The binder covers a patch where helices, strands and loops meet on an N-terminal domain-containing protein from Maribacter. This surface mixes exposed hydrophobic side chains with charged and polar groups. The binder is a nanobody, numbered sequentially along its chain rather than by an antibody convention.

Target sequence, possibly a single domain of the protein: METAERKESIQEKRERLKDLSSRAKAIREELLKKCKTPQEVAELEAMSINDLIVKYIYQDEKNQIFNTFKGWIKNGFSVRKGEKAFLLWGRKKQTVEDAKGEEKTEELEFFPVTYVFSNLQVKAFSNGQN

Starting nanobody: QVQLVETGGGLVQTGGSLRLSCKASGRTKSINIMGWFRQAPGKERDFVAKIIVALGGTTYADSVKGRFTISRDNASNMVYLLMNNLKPEDTAVYYCAARSSGLGMDDPPERYAYWGQGTQVTVSS

Here is the predicted structure of the unmutated complex.
């Protein structure tokens, strides 16, 4: 019983994200039925689809925080070599720089895939521990 | 379910320092990110700083980097903002905020479910 490992295509990644999104939305609907206070409702309604996927599907006792590669660098951490990313949706409207260095907004046809890493996949790159 | 209360605001002169405190109470175990926002009259609520509760990782707005320090005491559910070398431009109502999601990117005010009532900081010349 051998399986060949192959690189997942962008379309396959999008299909996994669509499935995750549907599961996360279903979880929100079930939780909303059980809310007892307006604050509980407001908390669930403040969550984006990405927030729902992270909180209810990706998070566990040890994988608590998720950020992009650049986001981790801003926090003083680097992603360990060889780590596999978690998938999330990127932004449909993106700010890009043209050849003159001026910013412009570009709207993509579909939400792109973006990649995040958990706190277990990173290490501090500063001088030490607090 | 989660209550946030800020203290420590006040009037200080340019170049002075203040330390703001935010106490979280209630269902605090679900909180993954805590931070500070500020709002000057007639302006939108702006990000100041945030801390990842479990890791202590911090992020600052460029305008306060090197002057402000966010920290947390996990045992007491306190978050602090030490503000040094204050400027008149730092005058605002400062709000403590929290979110339960562990997603640490692109977190505008709309992503924060819990807010304190704010504390006024006034920096005179």

The nanobody's third binding loop, CDR3, reaches target D51, V54 and F66, while CDR2 lies against target I65 and W72. All structures and binding effects here are computed, not measured. Each trial makes replacements in the incumbent, the best design so far.

## Trial 1

With K29->S/G102->V/R111->A, predicted association with the target deteriorates. The variant cannot be placed reliably. In the incumbent, binder K29 has no stable contact, G102 hydrogen-bonds through its backbone to target Q59 and F66, and binder R111 forms a salt bridge with target D51. Added bulk or lost charge may contribute, but the effects cannot be separated.

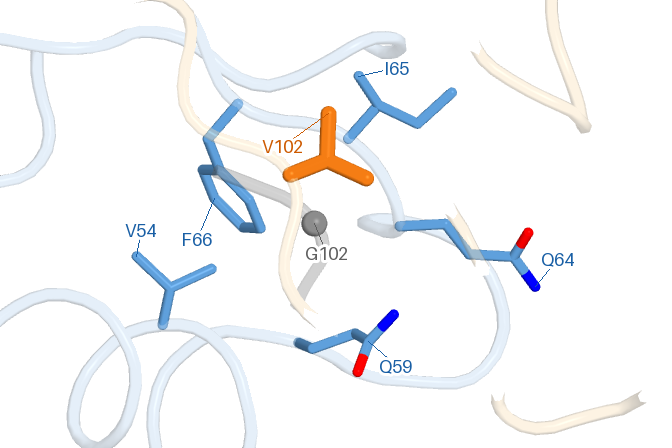
G102->V, old residue gray and new orange, with target V54, Q59, Q64, I65 and F66 in blue. Here and below, any dashes link polar atoms that lie close in one sampled model; the description keeps to bonds found in a majority of the models.

## Trial 2

What L55->N/G57->S does to predicted binding is reduce it. Binder L55 rests against target W72 and N119, while binder G57 only grazes target N75 and F77. No dependable pose emerges, though polar asparagine is plausibly a poorer partner than leucine for a tryptophan ring.

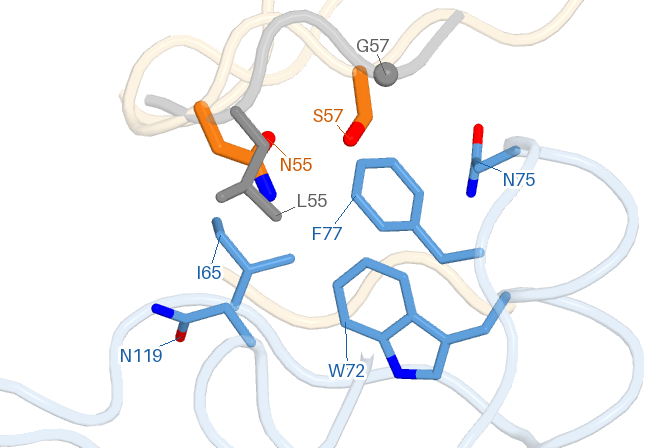
L55->N/G57->S beside target W72, N75, F77 and N119.

## Trial 3

Expected affinity after L103->M is reduced. Binder L103 nestles among target N50, V54, F66 and L88. Methionine keeps the first two and adds target D51, but leaves F66 and L88. The branched leucine apparently fills this largely hydrophobic pocket better than a flexible, unbranched chain.

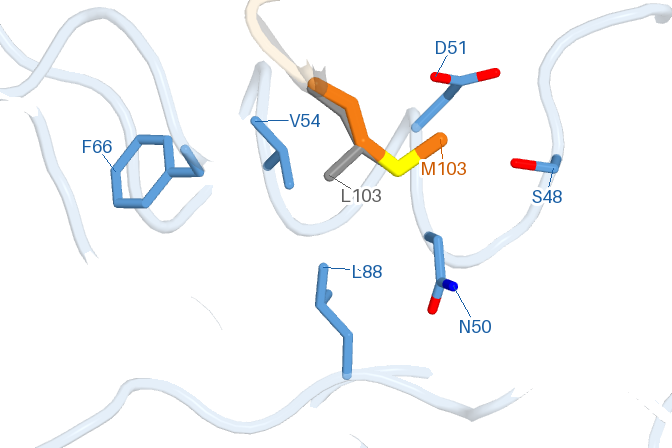
L103->M among target N50, D51, V54, F66 and L88.

## Trial 4

With L55->S/R99->I/Y114->F, modelled association deteriorates sharply. Serine shortens the side chain facing target W72, isoleucine cannot keep the salt bridge to target D51, and phenylalanine lacks the hydroxyl that probably bonds to target E43. Without a reliable pose, any of these could be responsible.

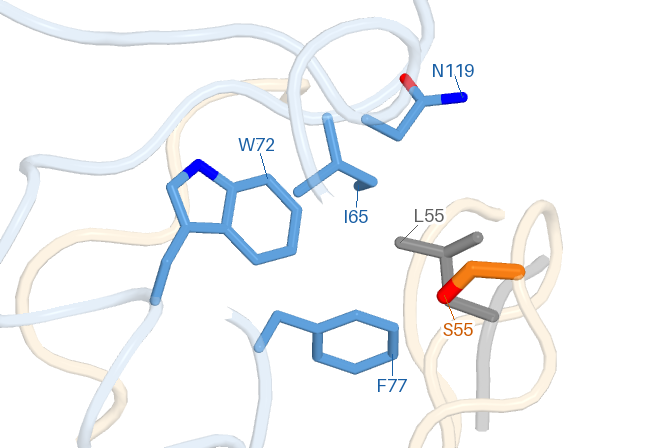
L55->S beside target I65, W72, F77 and N119.

## Trial 5

What I52->V/D106->S does to computed binding is reduce it greatly. Binder I52 leans on target I65, whereas binder D106 merely brushes target R91. Valine may fall short of its partner, or losing aspartate may unsettle CDR3, but the variant's placement is too uncertain to say.

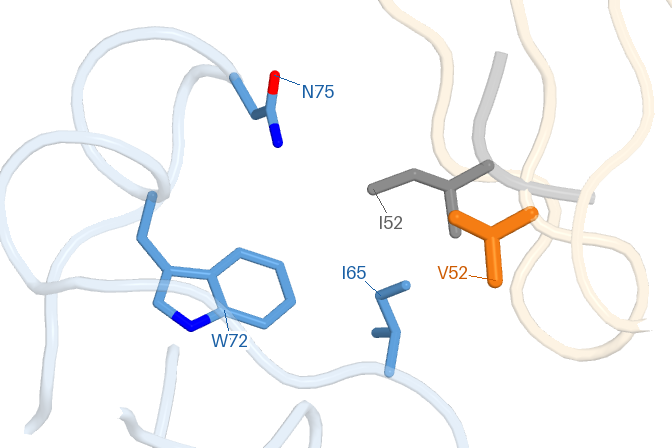
I52->V near target I65, W72 and N75.

## Trial 6

Predicted affinity after G102->T/G104->S/R111->A is much reduced. Both binder glycines hydrogen-bond to the backbone of target F66, and alanine removes a salt bridge to target D51. Glycine permits backbone angles that other residues resist, so one replacement may distort the loop, although there is no trustworthy pose to inspect.

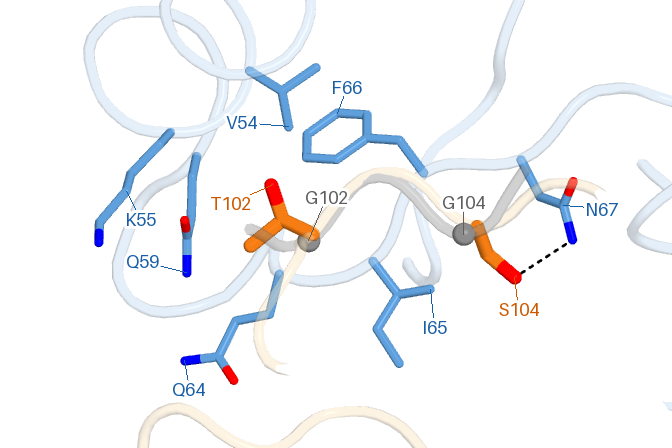
G102->T/G104->S along target Q59, Q64, I65, F66 and N67.

## Trial 7

With S101->R, predicted association improves, and the variant becomes the incumbent. In CDR3, serine hydrogen-bonds to target D51; arginine forms salt bridges with target E43 and D51 and lies against M47. A long, positive side chain seems well suited to this acidic patch.

The pose also shifts. Binder I33 and M105 gain contact with target I65, and binder L55 with target F77. Binder R99 loses its salt bridge, and binder T59 and G104 lose hydrogen bonds to target N75 and N67, respectively. One replacement can thus reorganize distant contacts.

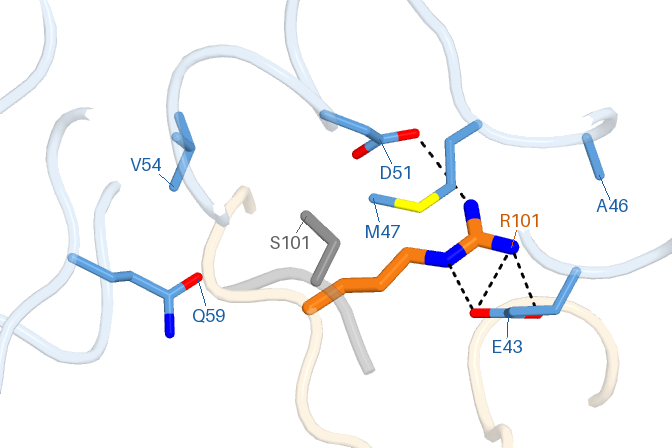
S101->R beside target E43, M47 and D51.

## Trial 8

What R101->N/L103->K/M105->H does to modelled binding is reduce it severely. No convincing pose results. Asparagine gives up the arginine's salt bridges, and histidine replaces a methionine lying against target I65, W72 and N75. Lysine would bring a charge to hydrophobic target V54 and L88, probably at a high cost in shed water.

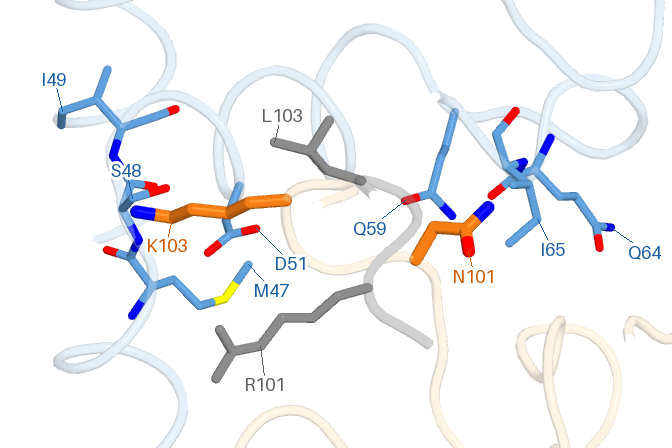
R101->N/L103->K laid onto the incumbent's pose, with target M47, D51, Q59 and I65.

## Trial 9

Computed affinity after R101->V/L103->M is reduced. Valine touches target D51, V54 and K55 but cannot form salt bridges, while methionine keeps leucine's partners. The bonds lost in trial 7 return, yet binder I33 and M105 leave target I65. Lost charge is a plausible cause, though methionine alone is also unfavorable in trial 3.

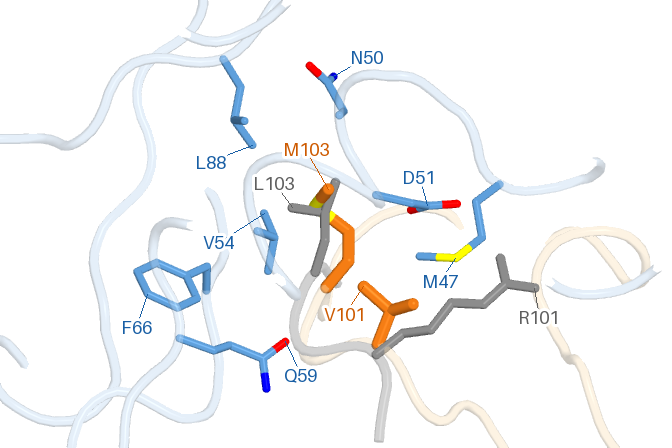
R101->V/L103->M among target M47, N50, D51, V54 and L88.

## Trial 10

With N32->Y/R111->K, predicted association deteriorates markedly. In CDR1, tyrosine keeps the contact with target I65 and adds Q64; lysine preserves the salt bridge to target D51. These local contacts do not explain the loss. It may arise from a shift in pose, which separates binder I33 from target I65 and binder L55 from target N119.

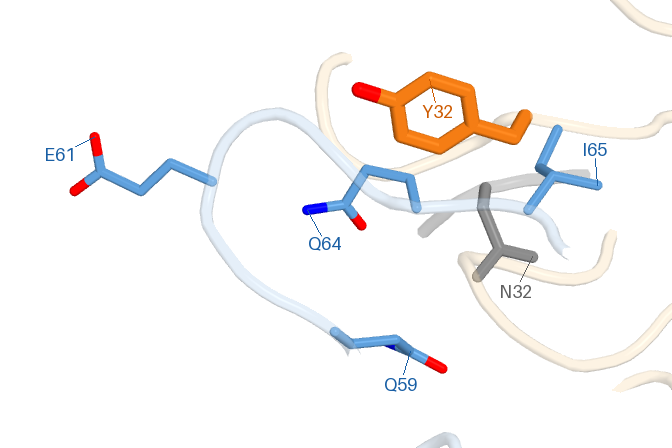
N32->Y near target Q59, E61, Q64 and I65.

## Trial 11

What A54->V/G102->T does to predicted binding is improve it, and both replacements carry forward. In CDR2, alanine scarcely reaches target N119, whereas valine sits against both Q64 and N119. Threonine keeps the backbone bond to target F66 but loses the one to Q59.

Binder K50 gains a hydrogen bond to target N75, while binder R101 retains only target D51. Fuller packing by valine may help, but neither replacement is tested alone. Evidently binder position 102 need not be glycine.

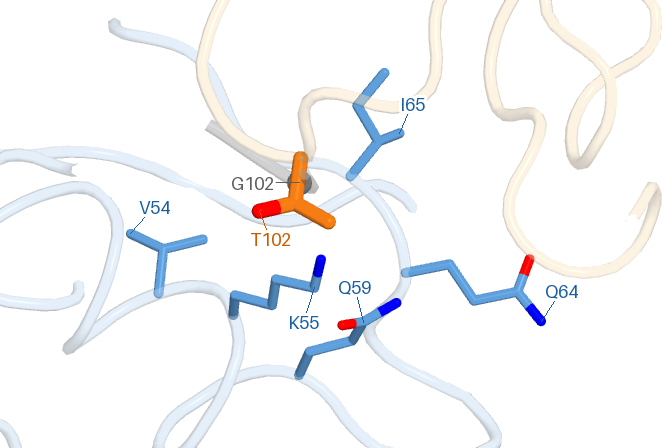
G102->T beside target V54, K55, Q59, Q64 and I65.

## Trial 12

Expected affinity after R101->K/T102->Y/L103->T is greatly reduced. The variant has no well-defined placement. Lysine keeps the charge facing target D51, but tyrosine may crowd the backbone pairing with target F66, and threonine is probably too small and polar for leucine's pocket.

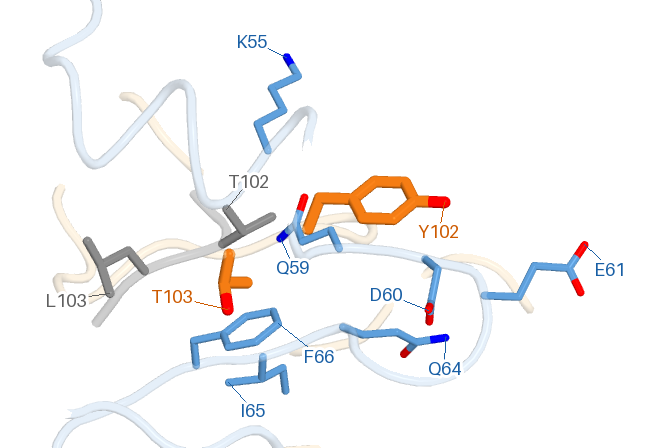
T102->Y/L103->T near target K55, Q59, I65 and F66.

## Trial 13

With R27->F/N32->D, modelled association deteriorates steeply. Binder R27 skims target E40, and binder N32 contacts target I65. Both replacements make CDR1 more negative, which could be unwelcome near acidic target residues, but no credible pose is available to support this.

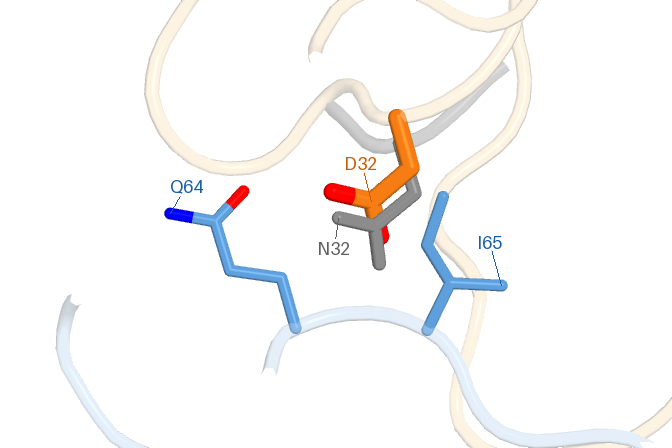
N32->D beside target Q64 and I65.

## Trial 14

What R27->K/L103->I does to computed binding is reduce it. Lysine loses a marginal contact with target E40. Isoleucine, like methionine in trial 3, meets target N50, D51 and V54 but misses F66 and L88. Since isoleucine and leucine are isomers, the pocket appears sensitive to where a side chain branches.

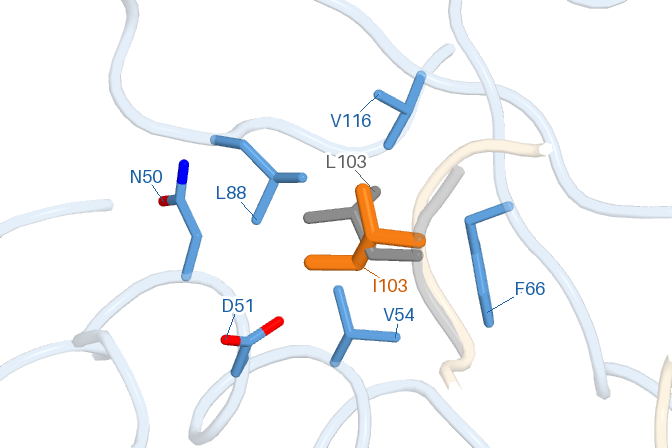
L103->I among target N50, D51, V54, F66 and L88.

## Trial 15

Predicted affinity after K50->Y/V54->S is much reduced. Tyrosine keeps the hydrogen bond to target N75 and adds packing there, but serine loses target N119 and hardly reaches Q64. The pose shifts, taking binder L55 off target F77 and binder M105 off target I65 and N67. Looser packing is a likely explanation.

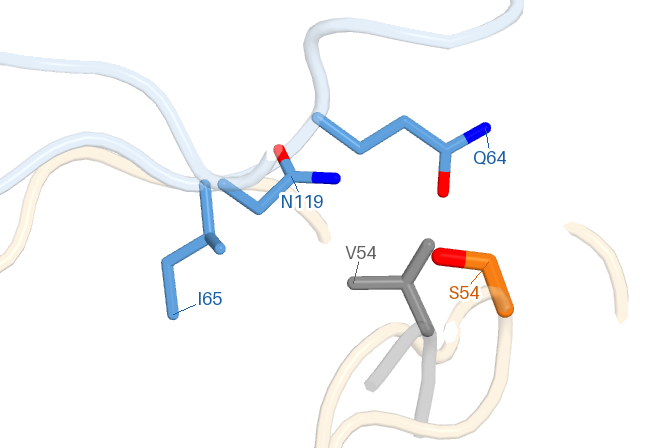
Binder V54->S beside target Q64, I65 and N119.

## Trial 16

With G56->S/S100->T/R111->A, predicted association improves, and all three replacements enter the incumbent. None of these positions holds a persistent target contact before or after, since binder S100 and R111 have already lost their original partners. The contacts do not explain the gain, though an effect on loop shape is possible.

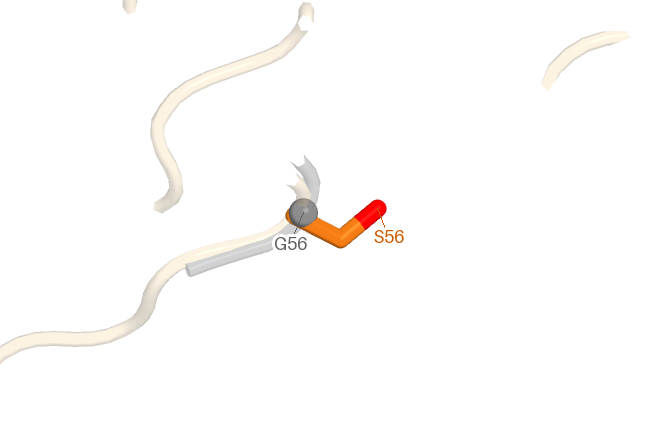
G56->S, with no target residue close enough to draw.

## Trial 17

What N32->T/L103->F/M105->Q does to modelled binding is reduce it substantially. Binder position 32 stays peripheral. Phenylalanine keeps target V54, F66 and L88, trading N50 for N67 and V116. Glutamine abandons methionine's partners, target I65, N67, W72 and N75, for T68. An oversized ring, lost hydrophobic cover or both could account for the decline.

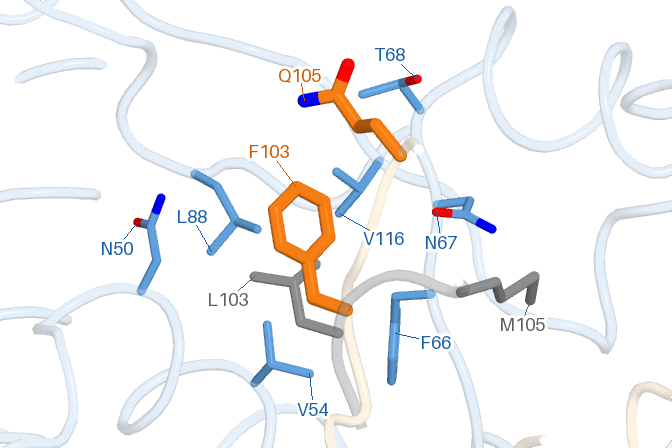
L103->F/M105->Q among target V54, F66, N67, T68, L88 and V116.

## What the target wants

The best design carries A54->V/G56->S/S100->T/S101->R/G102->T/R111->A, from trials 7, 11 and 16. It is predicted to bind far better than the starting nanobody, with a confidently modelled interface.

Final nanobody: QVQLVETGGGLVQTGGSLRLSCKASGRTKSINIMGWFRQAPGKERDFVAKIIVVLSGTTYADSVKGRFTISRDNASNMVYLLMNNLKPEDTAVYYCAARTRTLGMDDPPEAYAYWGQGTQVTVSS

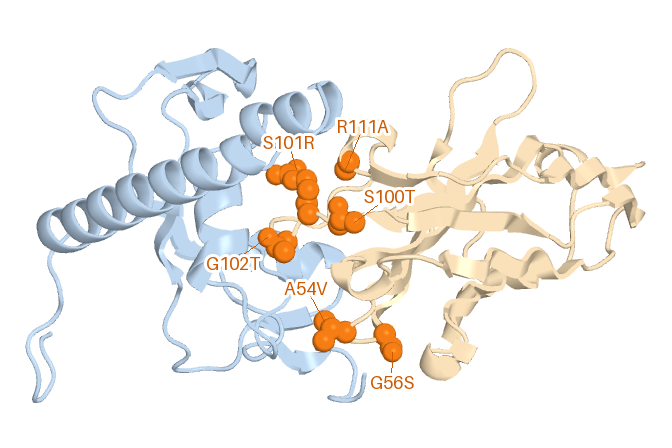
The final complex, target pale blue and binder pale orange, with side chains that differ from the start as orange spheres.

The predictions favor an interface centered on binder residues 101 to 105. They prefer arginine at 101, facing target D51, and leucine at 103, among target N50, V54, F66 and L88; single replacements support both choices. Binder T102 and G104 pair with the backbone of target F66, and a flexible, hydrophobic methionine at 105 covers target I65 and W72.

Around this core, the favored design has aliphatic side chains: binder I33 on target I65, binder V54 on target Q64 and N119, and binder L55 on target W72 and F77. Binder K50 adds a hydrogen bond to target N75.

The predictions discourage departing from leucine at binder position 103, removing the charge at 101, placing a bulky ring at 102, replacing G104, or putting polar side chains at 54, 55 and 105. Most of these cautions rest on combined replacements, so they remain tentative for any one position.